Interviewer: The target is the RNase III domain of ribonuclease 3 from Protochlamydia amoebophila: APAIEAKLGYTFKDPQLLVLAFVHRSFINENREVNQHNERLEFLGDSVLGMLISDYLYCKLPKTPEGQLSYLRSRLVEASSCVHYIQSLDLSGYLLLGKGERMNDGRGRESILADLFEAIIGAIYLDGG

The starting design is a 90-residue minibinder: GPGETPDQREDREYQVEKAARKAREALAIARSFKDPKDQLMMLEVALERFERAYDFADAERRAELQEAIDKVRAAIEAGRRGEPSMPDIQ

Where do they meet?

Designer: The binder's first helix faces an acidic patch made of the target's E39, E42, D46, D115 and E118. Its second helix lies along the target's G67 to R75 and reaches R107 and E110. All structures and binding effects here are computed, not measured.

Interviewer: Call the best design so far the parent. Compared with it, does K22Y improve binding?

Designer: No, predicted binding declines sharply. K22, on the first helix, forms salt bridges with the target's D46 and E118. Tyrosine cannot supply that positive charge, which may be why the mutant has no reliable placement.

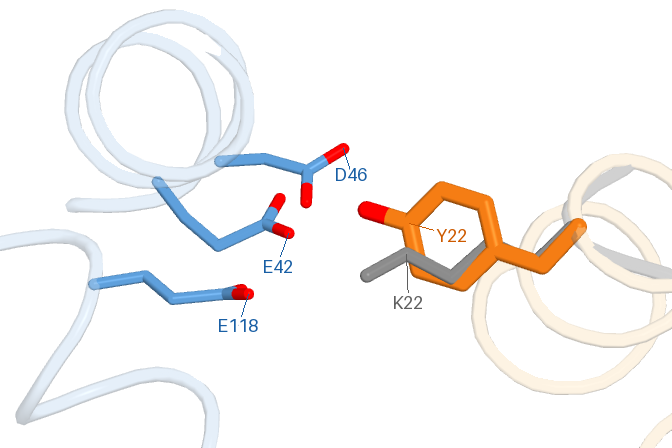
K22Y overlaid on the parent's pose near target E42, D46 and E118, with the old side chain gray, the new one orange and target residues blue. Here and below, any dashes link polar atoms that lie close in one sampled model; the description keeps to bonds found in a majority of the models.

Interviewer: Does binding survive D38G intact?

Designer: No, it is predicted to weaken greatly. D38, on the second helix, rests against the target's G67. Glycine removes the side chain and tends to loosen helices, and no dependable binding mode emerges.

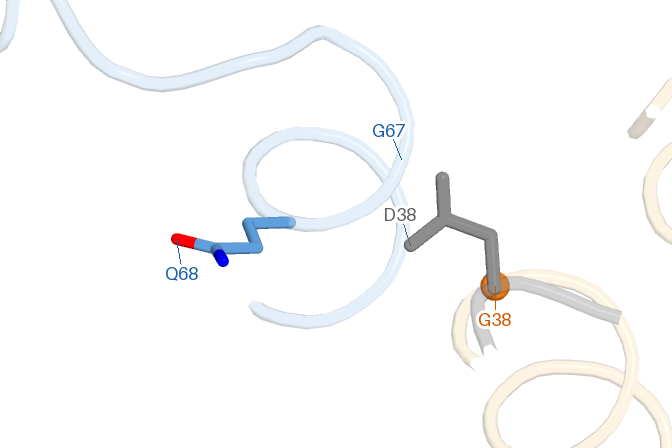
D38G overlaid on the parent's pose, with target G67 and Q68.

Interviewer: Does R49N/D55Q improve binding?

Designer: No, it makes predicted binding worse. On the second helix, R49 only grazes the target's S74, while D55 pairs with its R107. Neither replacement holds a contact. The lost salt bridge is a plausible cause, but the two effects cannot be separated.

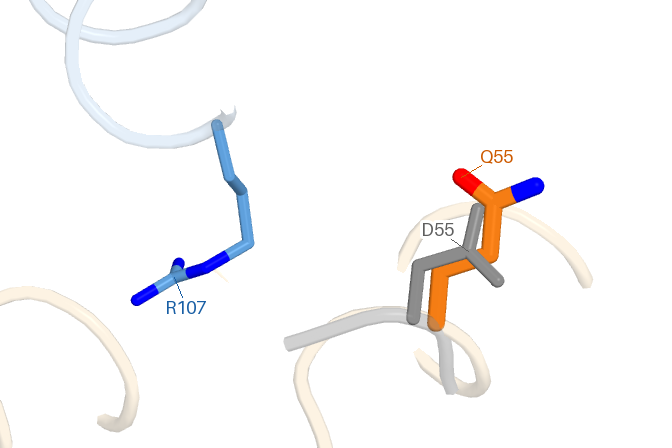
D55Q beside target R107.

Interviewer: Does D38N tend to improve or spoil binding?

Designer: It is expected to spoil it badly. Asparagine is nearly the size of the aspartate that meets the target's G67, yet the complex becomes uncertain. That suggests the charge matters.

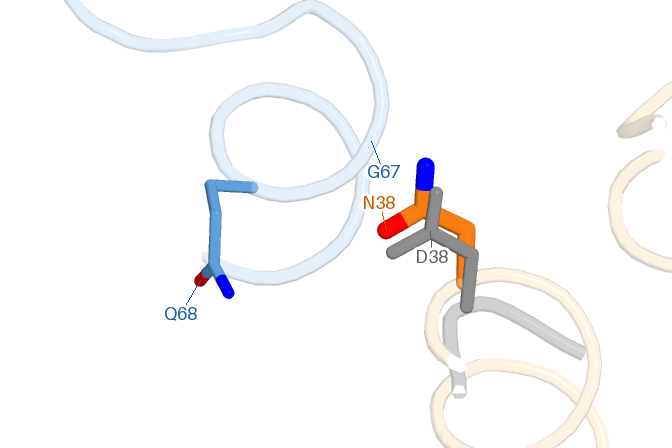
D38N with target G67 and Q68.

Interviewer: Would the binder bind better or worse after D38Q?

Designer: Far worse, by prediction. Glutamine is longer and also neutral, and the fit against the target's G67 gives way to no clear arrangement. Glycine, asparagine and glutamine all remove the carboxylate, though the contact alone doesn't explain why it would be needed.

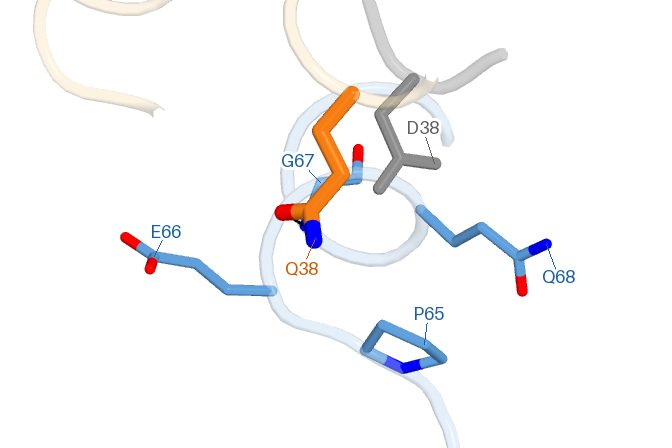
D38Q with target P65, E66, G67 and Q68.

Interviewer: Against the parent, does the E10D mutant bind better?

Designer: No, predicted binding is on a par. E10, on the first helix, forms a salt bridge with the target's R25, which the shorter aspartate hardly reaches. The binder's D11 also stops resting on the target's H24. These contacts seem to contribute little, and the parent keeps E10.

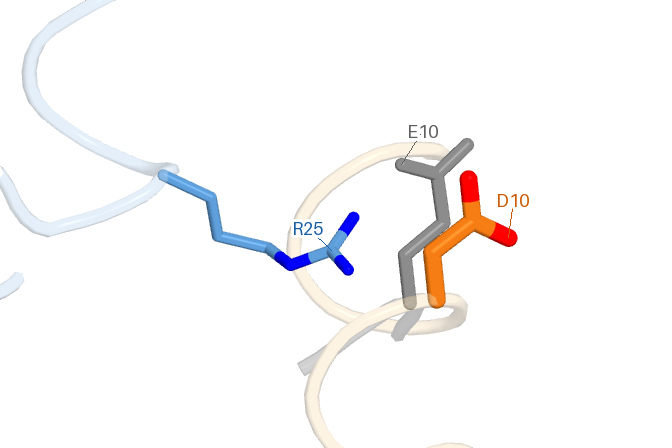
E10D beside target R25.

Interviewer: Does binding come through M42H/F56Y intact?

Designer: No, modelled binding drops steeply. On the second helix, M42 lies against the target's S70 and Y71, and F56 against its R107. Both replacements add polarity, which may suit those snug contacts poorly. The mutant cannot be placed with confidence, and neither mutation can be blamed alone.

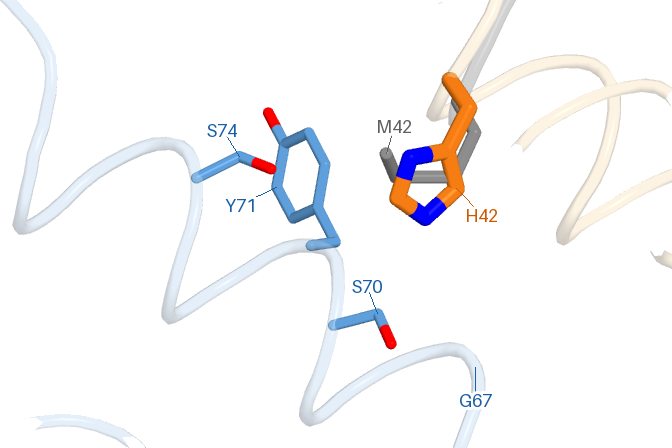
M42H with target G67, S70, Y71 and S74.

Interviewer: Does R21K improve binding?

Designer: No, it is predicted to make it worse. R21, on the first helix, pairs with the target's D46, and with lysine the pose becomes doubtful. The charge is unchanged, so arginine's reach or its broader hydrogen-bonding group probably matters.

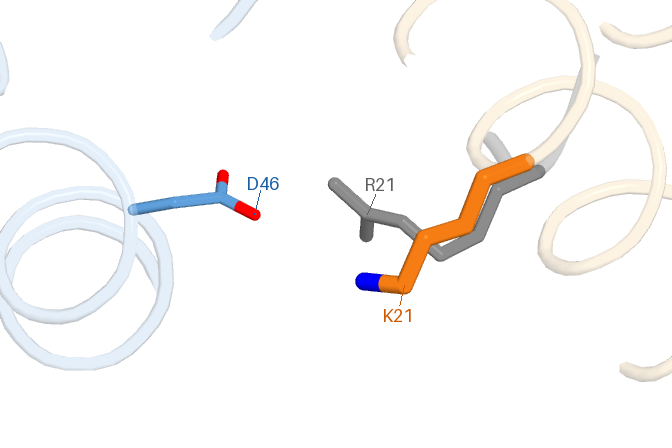
R21K beside target D46.

Interviewer: Is D55E/F56E likely to help or spoil binding?

Designer: It tends to spoil it in the predictions. Both positions lose hold of the target's R107, giving up a salt bridge and aromatic packing, and the binder's E10 loses its packing against the target's R25. Extra negative charge near an arginine apparently isn't enough.

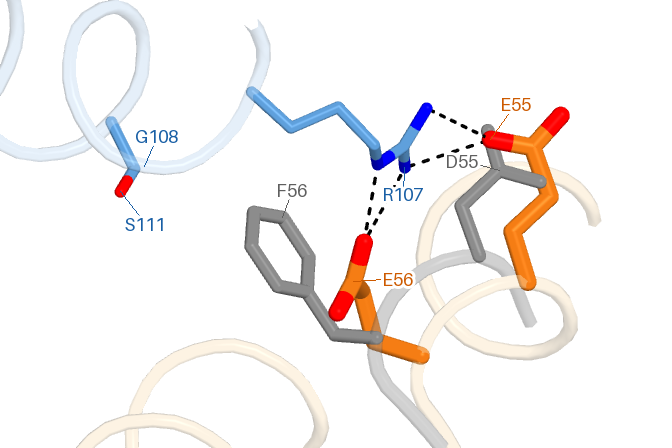
D55E/F56E with target R107, G108 and S111.

Interviewer: Would binding be better or worse after Y14P?

Designer: Much worse, as computed. Y14, on the first helix, leans on the target's E39 and hydrogen-bonds to its E42. Proline cannot donate that bond and probably distorts the helix. No trustworthy pose remains.

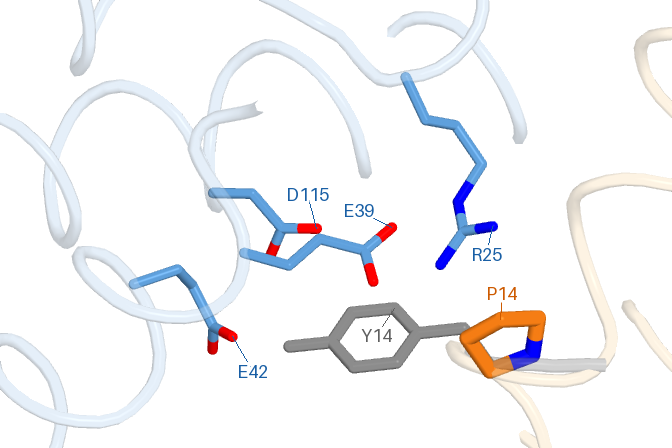
Y14P overlaid on the parent's pose, with target R25, E39, E42 and D115.

Interviewer: Does K22W give better binding than the parent?

Designer: No, predicted binding falls a long way. Like tyrosine, tryptophan puts a bulky neutral ring where lysine pairs with the target's D46 and E118, and the placement is again uncertain. This spot seems to want a flexible, positive side chain.

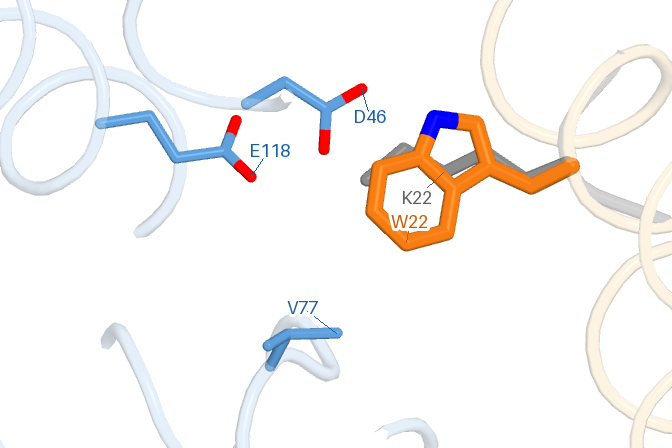
K22W overlaid on the parent's pose, with target D46, V77 and E118.

Interviewer: Does binding survive I29T/V45I?

Designer: Yes, and it is predicted to improve, so this becomes the parent. On the second helix, isoleucine keeps valine's contacts with the target's Y71 and S74 and extends to R75. On the first, I29 brushes the target's S70 and R73, and threonine only S70. Fuller packing at 45 is a plausible reason, but neither mutation is assessed alone.

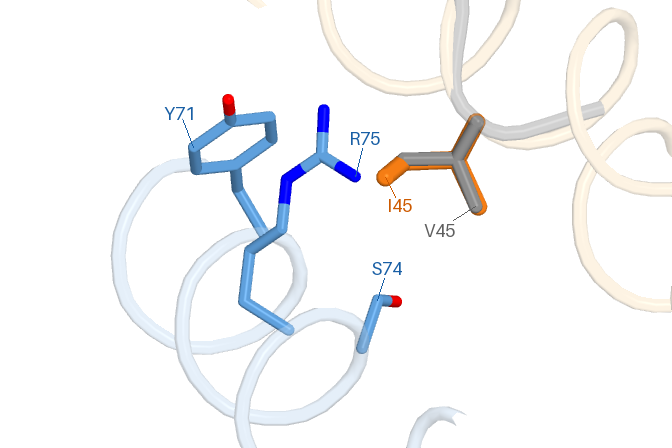
V45I with target Y71, S74 and R75.

Interviewer: Does Q15Y improve binding?

Designer: No, it makes predicted binding far worse. Q15, on the first helix, sits against the target's S111 and hydrogen-bonds to its D115. A rigid ring may be too large to do the same, and the mutant finds no convincing fit.

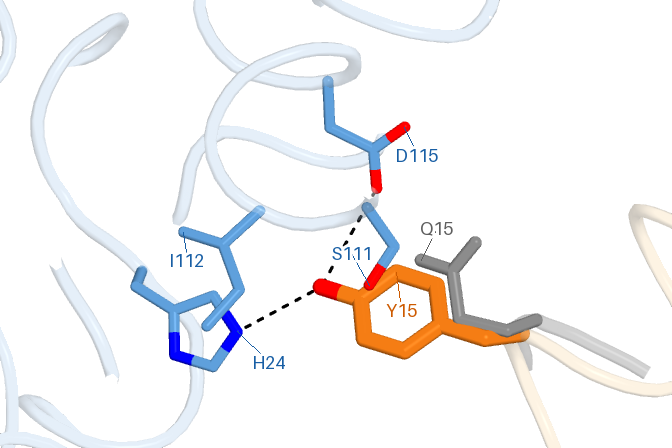
Q15Y with target H24, S111, I112 and D115.

Interviewer: Does I45D tend to improve binding or spoil it?

Designer: It is expected to spoil it severely. The binder's I45 nestles against the target's Y71, S74 and R75, whereas aspartate leaves the pose unresolved. Even with an arginine nearby, a short charged group is probably a poor substitute for hydrophobic packing.

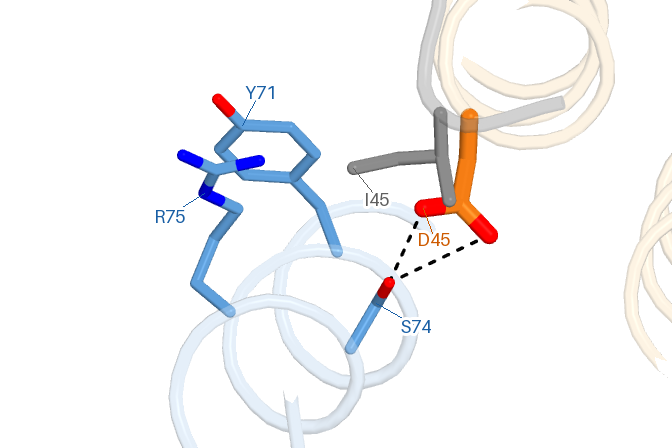
I45D with target Y71, S74 and R75.

Interviewer: Better or worse after M41Q?

Designer: Better, by prediction, and the mutation is carried forward. M41, on the second helix, touches the target's Q68 and Y71. Glutamine keeps the Y71 contact and hydrogen-bonds to Q68, so its amide seems a better match for that polar neighbour. The binder's D55 also gains a backbone hydrogen bond with the target's R107.

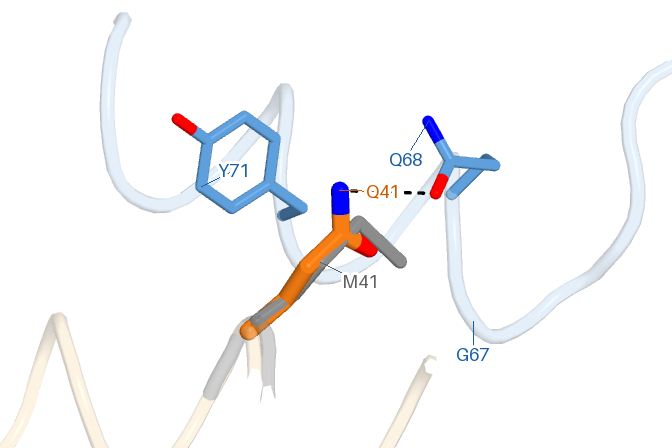
M41Q with target G67, Q68 and Y71.

Interviewer: Compared with that parent, does Q41F bind better?

Designer: No, computed binding declines greatly. Phenylalanine still meets the target's Y71, but the hydrogen bond to its Q68 goes, as does the backbone bond between binder D55 and target R107. Methionine and glutamine both engage Q68, so touching Y71 alone appears insufficient.

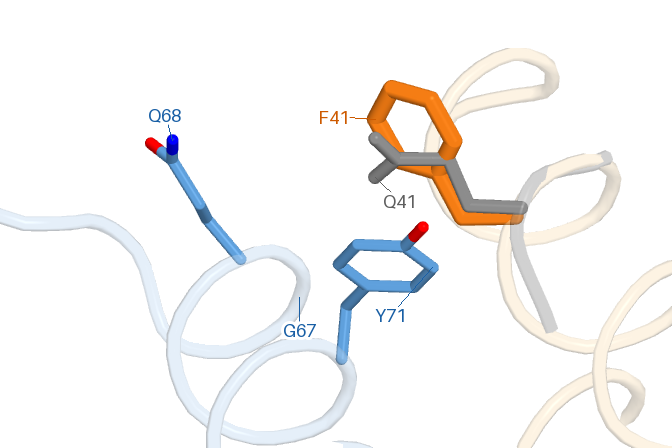
Q41F with target G67, Q68 and Y71.

Interviewer: Does binding stay intact with Y14W/E48S?

Designer: No, it weakens sharply in the predictions. Tryptophan lies against the target's E39 and E42 without tyrosine's hydrogen bond, and serine, on the second helix, gives up E48's salt bridge to the target's R75. The binder's D7 gains contact with target S26, but its I45 loses target R75, and its D55 and F56 lose contacts with target R107. Either mutation, or both, could be responsible.

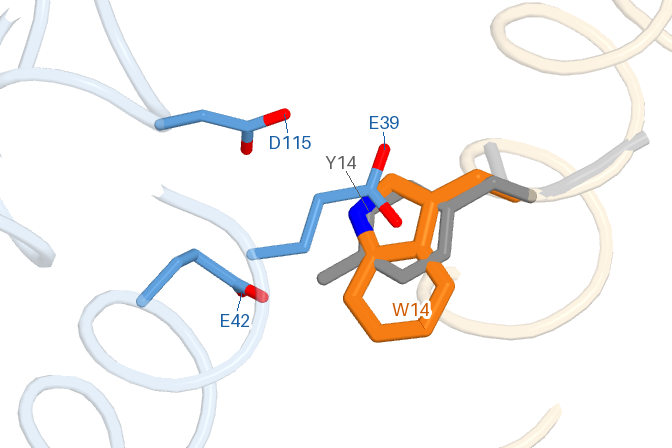
Y14W with target E39, E42 and D115.

Interviewer: Does Y14R improve binding?

Designer: Yes, it is predicted to, and it joins the parent. Arginine still rests on the target's E39 and replaces tyrosine's hydrogen bond with salt bridges to E39, E42 and D115. Binder M42 also picks up packing against target Y71. There are costs: binder K22 loses its bridge to target E118, and binder D11 loses its hydrogen bond to target H24 and sits near the like-charged D115. Matching the acidic patch seems to outweigh them.

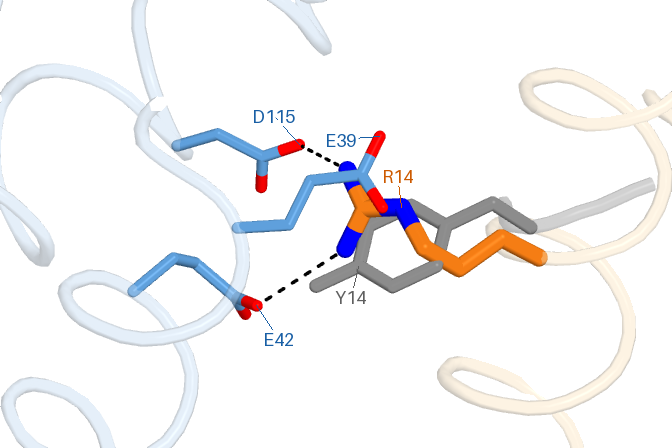
Y14R with target E39, E42 and D115.

Interviewer: Would F33R tend to improve or spoil binding?

Designer: It is predicted to spoil it badly. F33, in a binder loop, covers the target's E66, G67 and S70. Arginine instead makes a salt bridge to E66 and a hydrogen bond to S70, while the binder's M42 loses its S70 packing. The new polar links probably fail to repay that lost close fit.

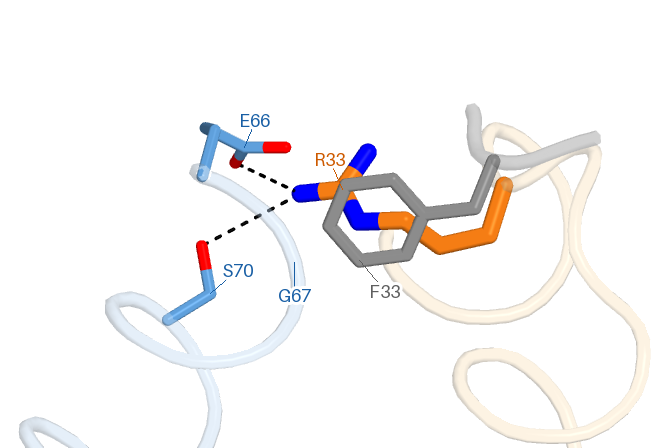
F33R with target E66, G67 and S70.

Interviewer: Which design comes out best overall?

Designer: The one carrying Y14R/I29T/M41Q/V45I, which has a confidently modelled interface and is predicted to bind far better than the start: GPGETPDQREDRERQVEKAARKAREALATARSFKDPKDQLQMLEIALERFERAYDFADAERRAELQEAIDKVRAAIEAGRRGEPSMPDIQ

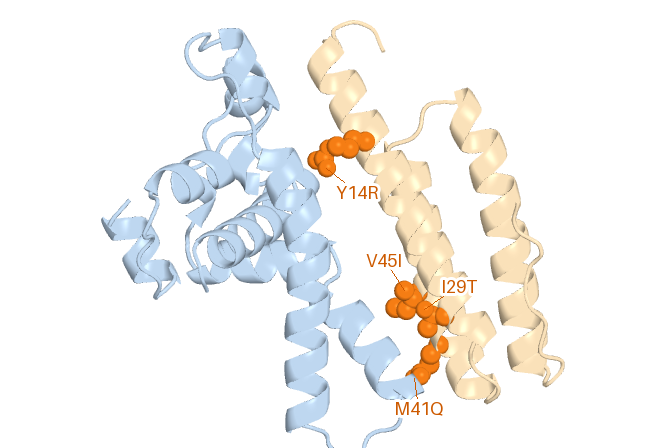
The whole final complex, with the target pale blue, the binder pale orange and side chains that differ from the start as orange spheres.

Interviewer: So what does this target want from a binder?

Designer: The predictions favor positive side chains facing its acidic patch: the binder's R14, K18, R21 and K22, with arginine preferred over lysine at 21. Beside them, Q15 supplies a hydrogen bond to the target's D115.

Along the target's E66 to R75, they favor close packing from the binder's F33, M42 and I45, an aspartate at 38, and a glutamine at 41 that engages both target Q68 and Y71. The binder's E48 and R52 add salt bridges to the target's R75 and E110, though their separate worth is unknown, and binder position 10 tolerates a shorter acid.

They argue against aromatic rings at binder positions 15, 22 and 41, proline at 14, removing the charge at 38, and trading the hydrophobic side chains at 33 or 45 for charged ones, even when an opposite charge lies close by.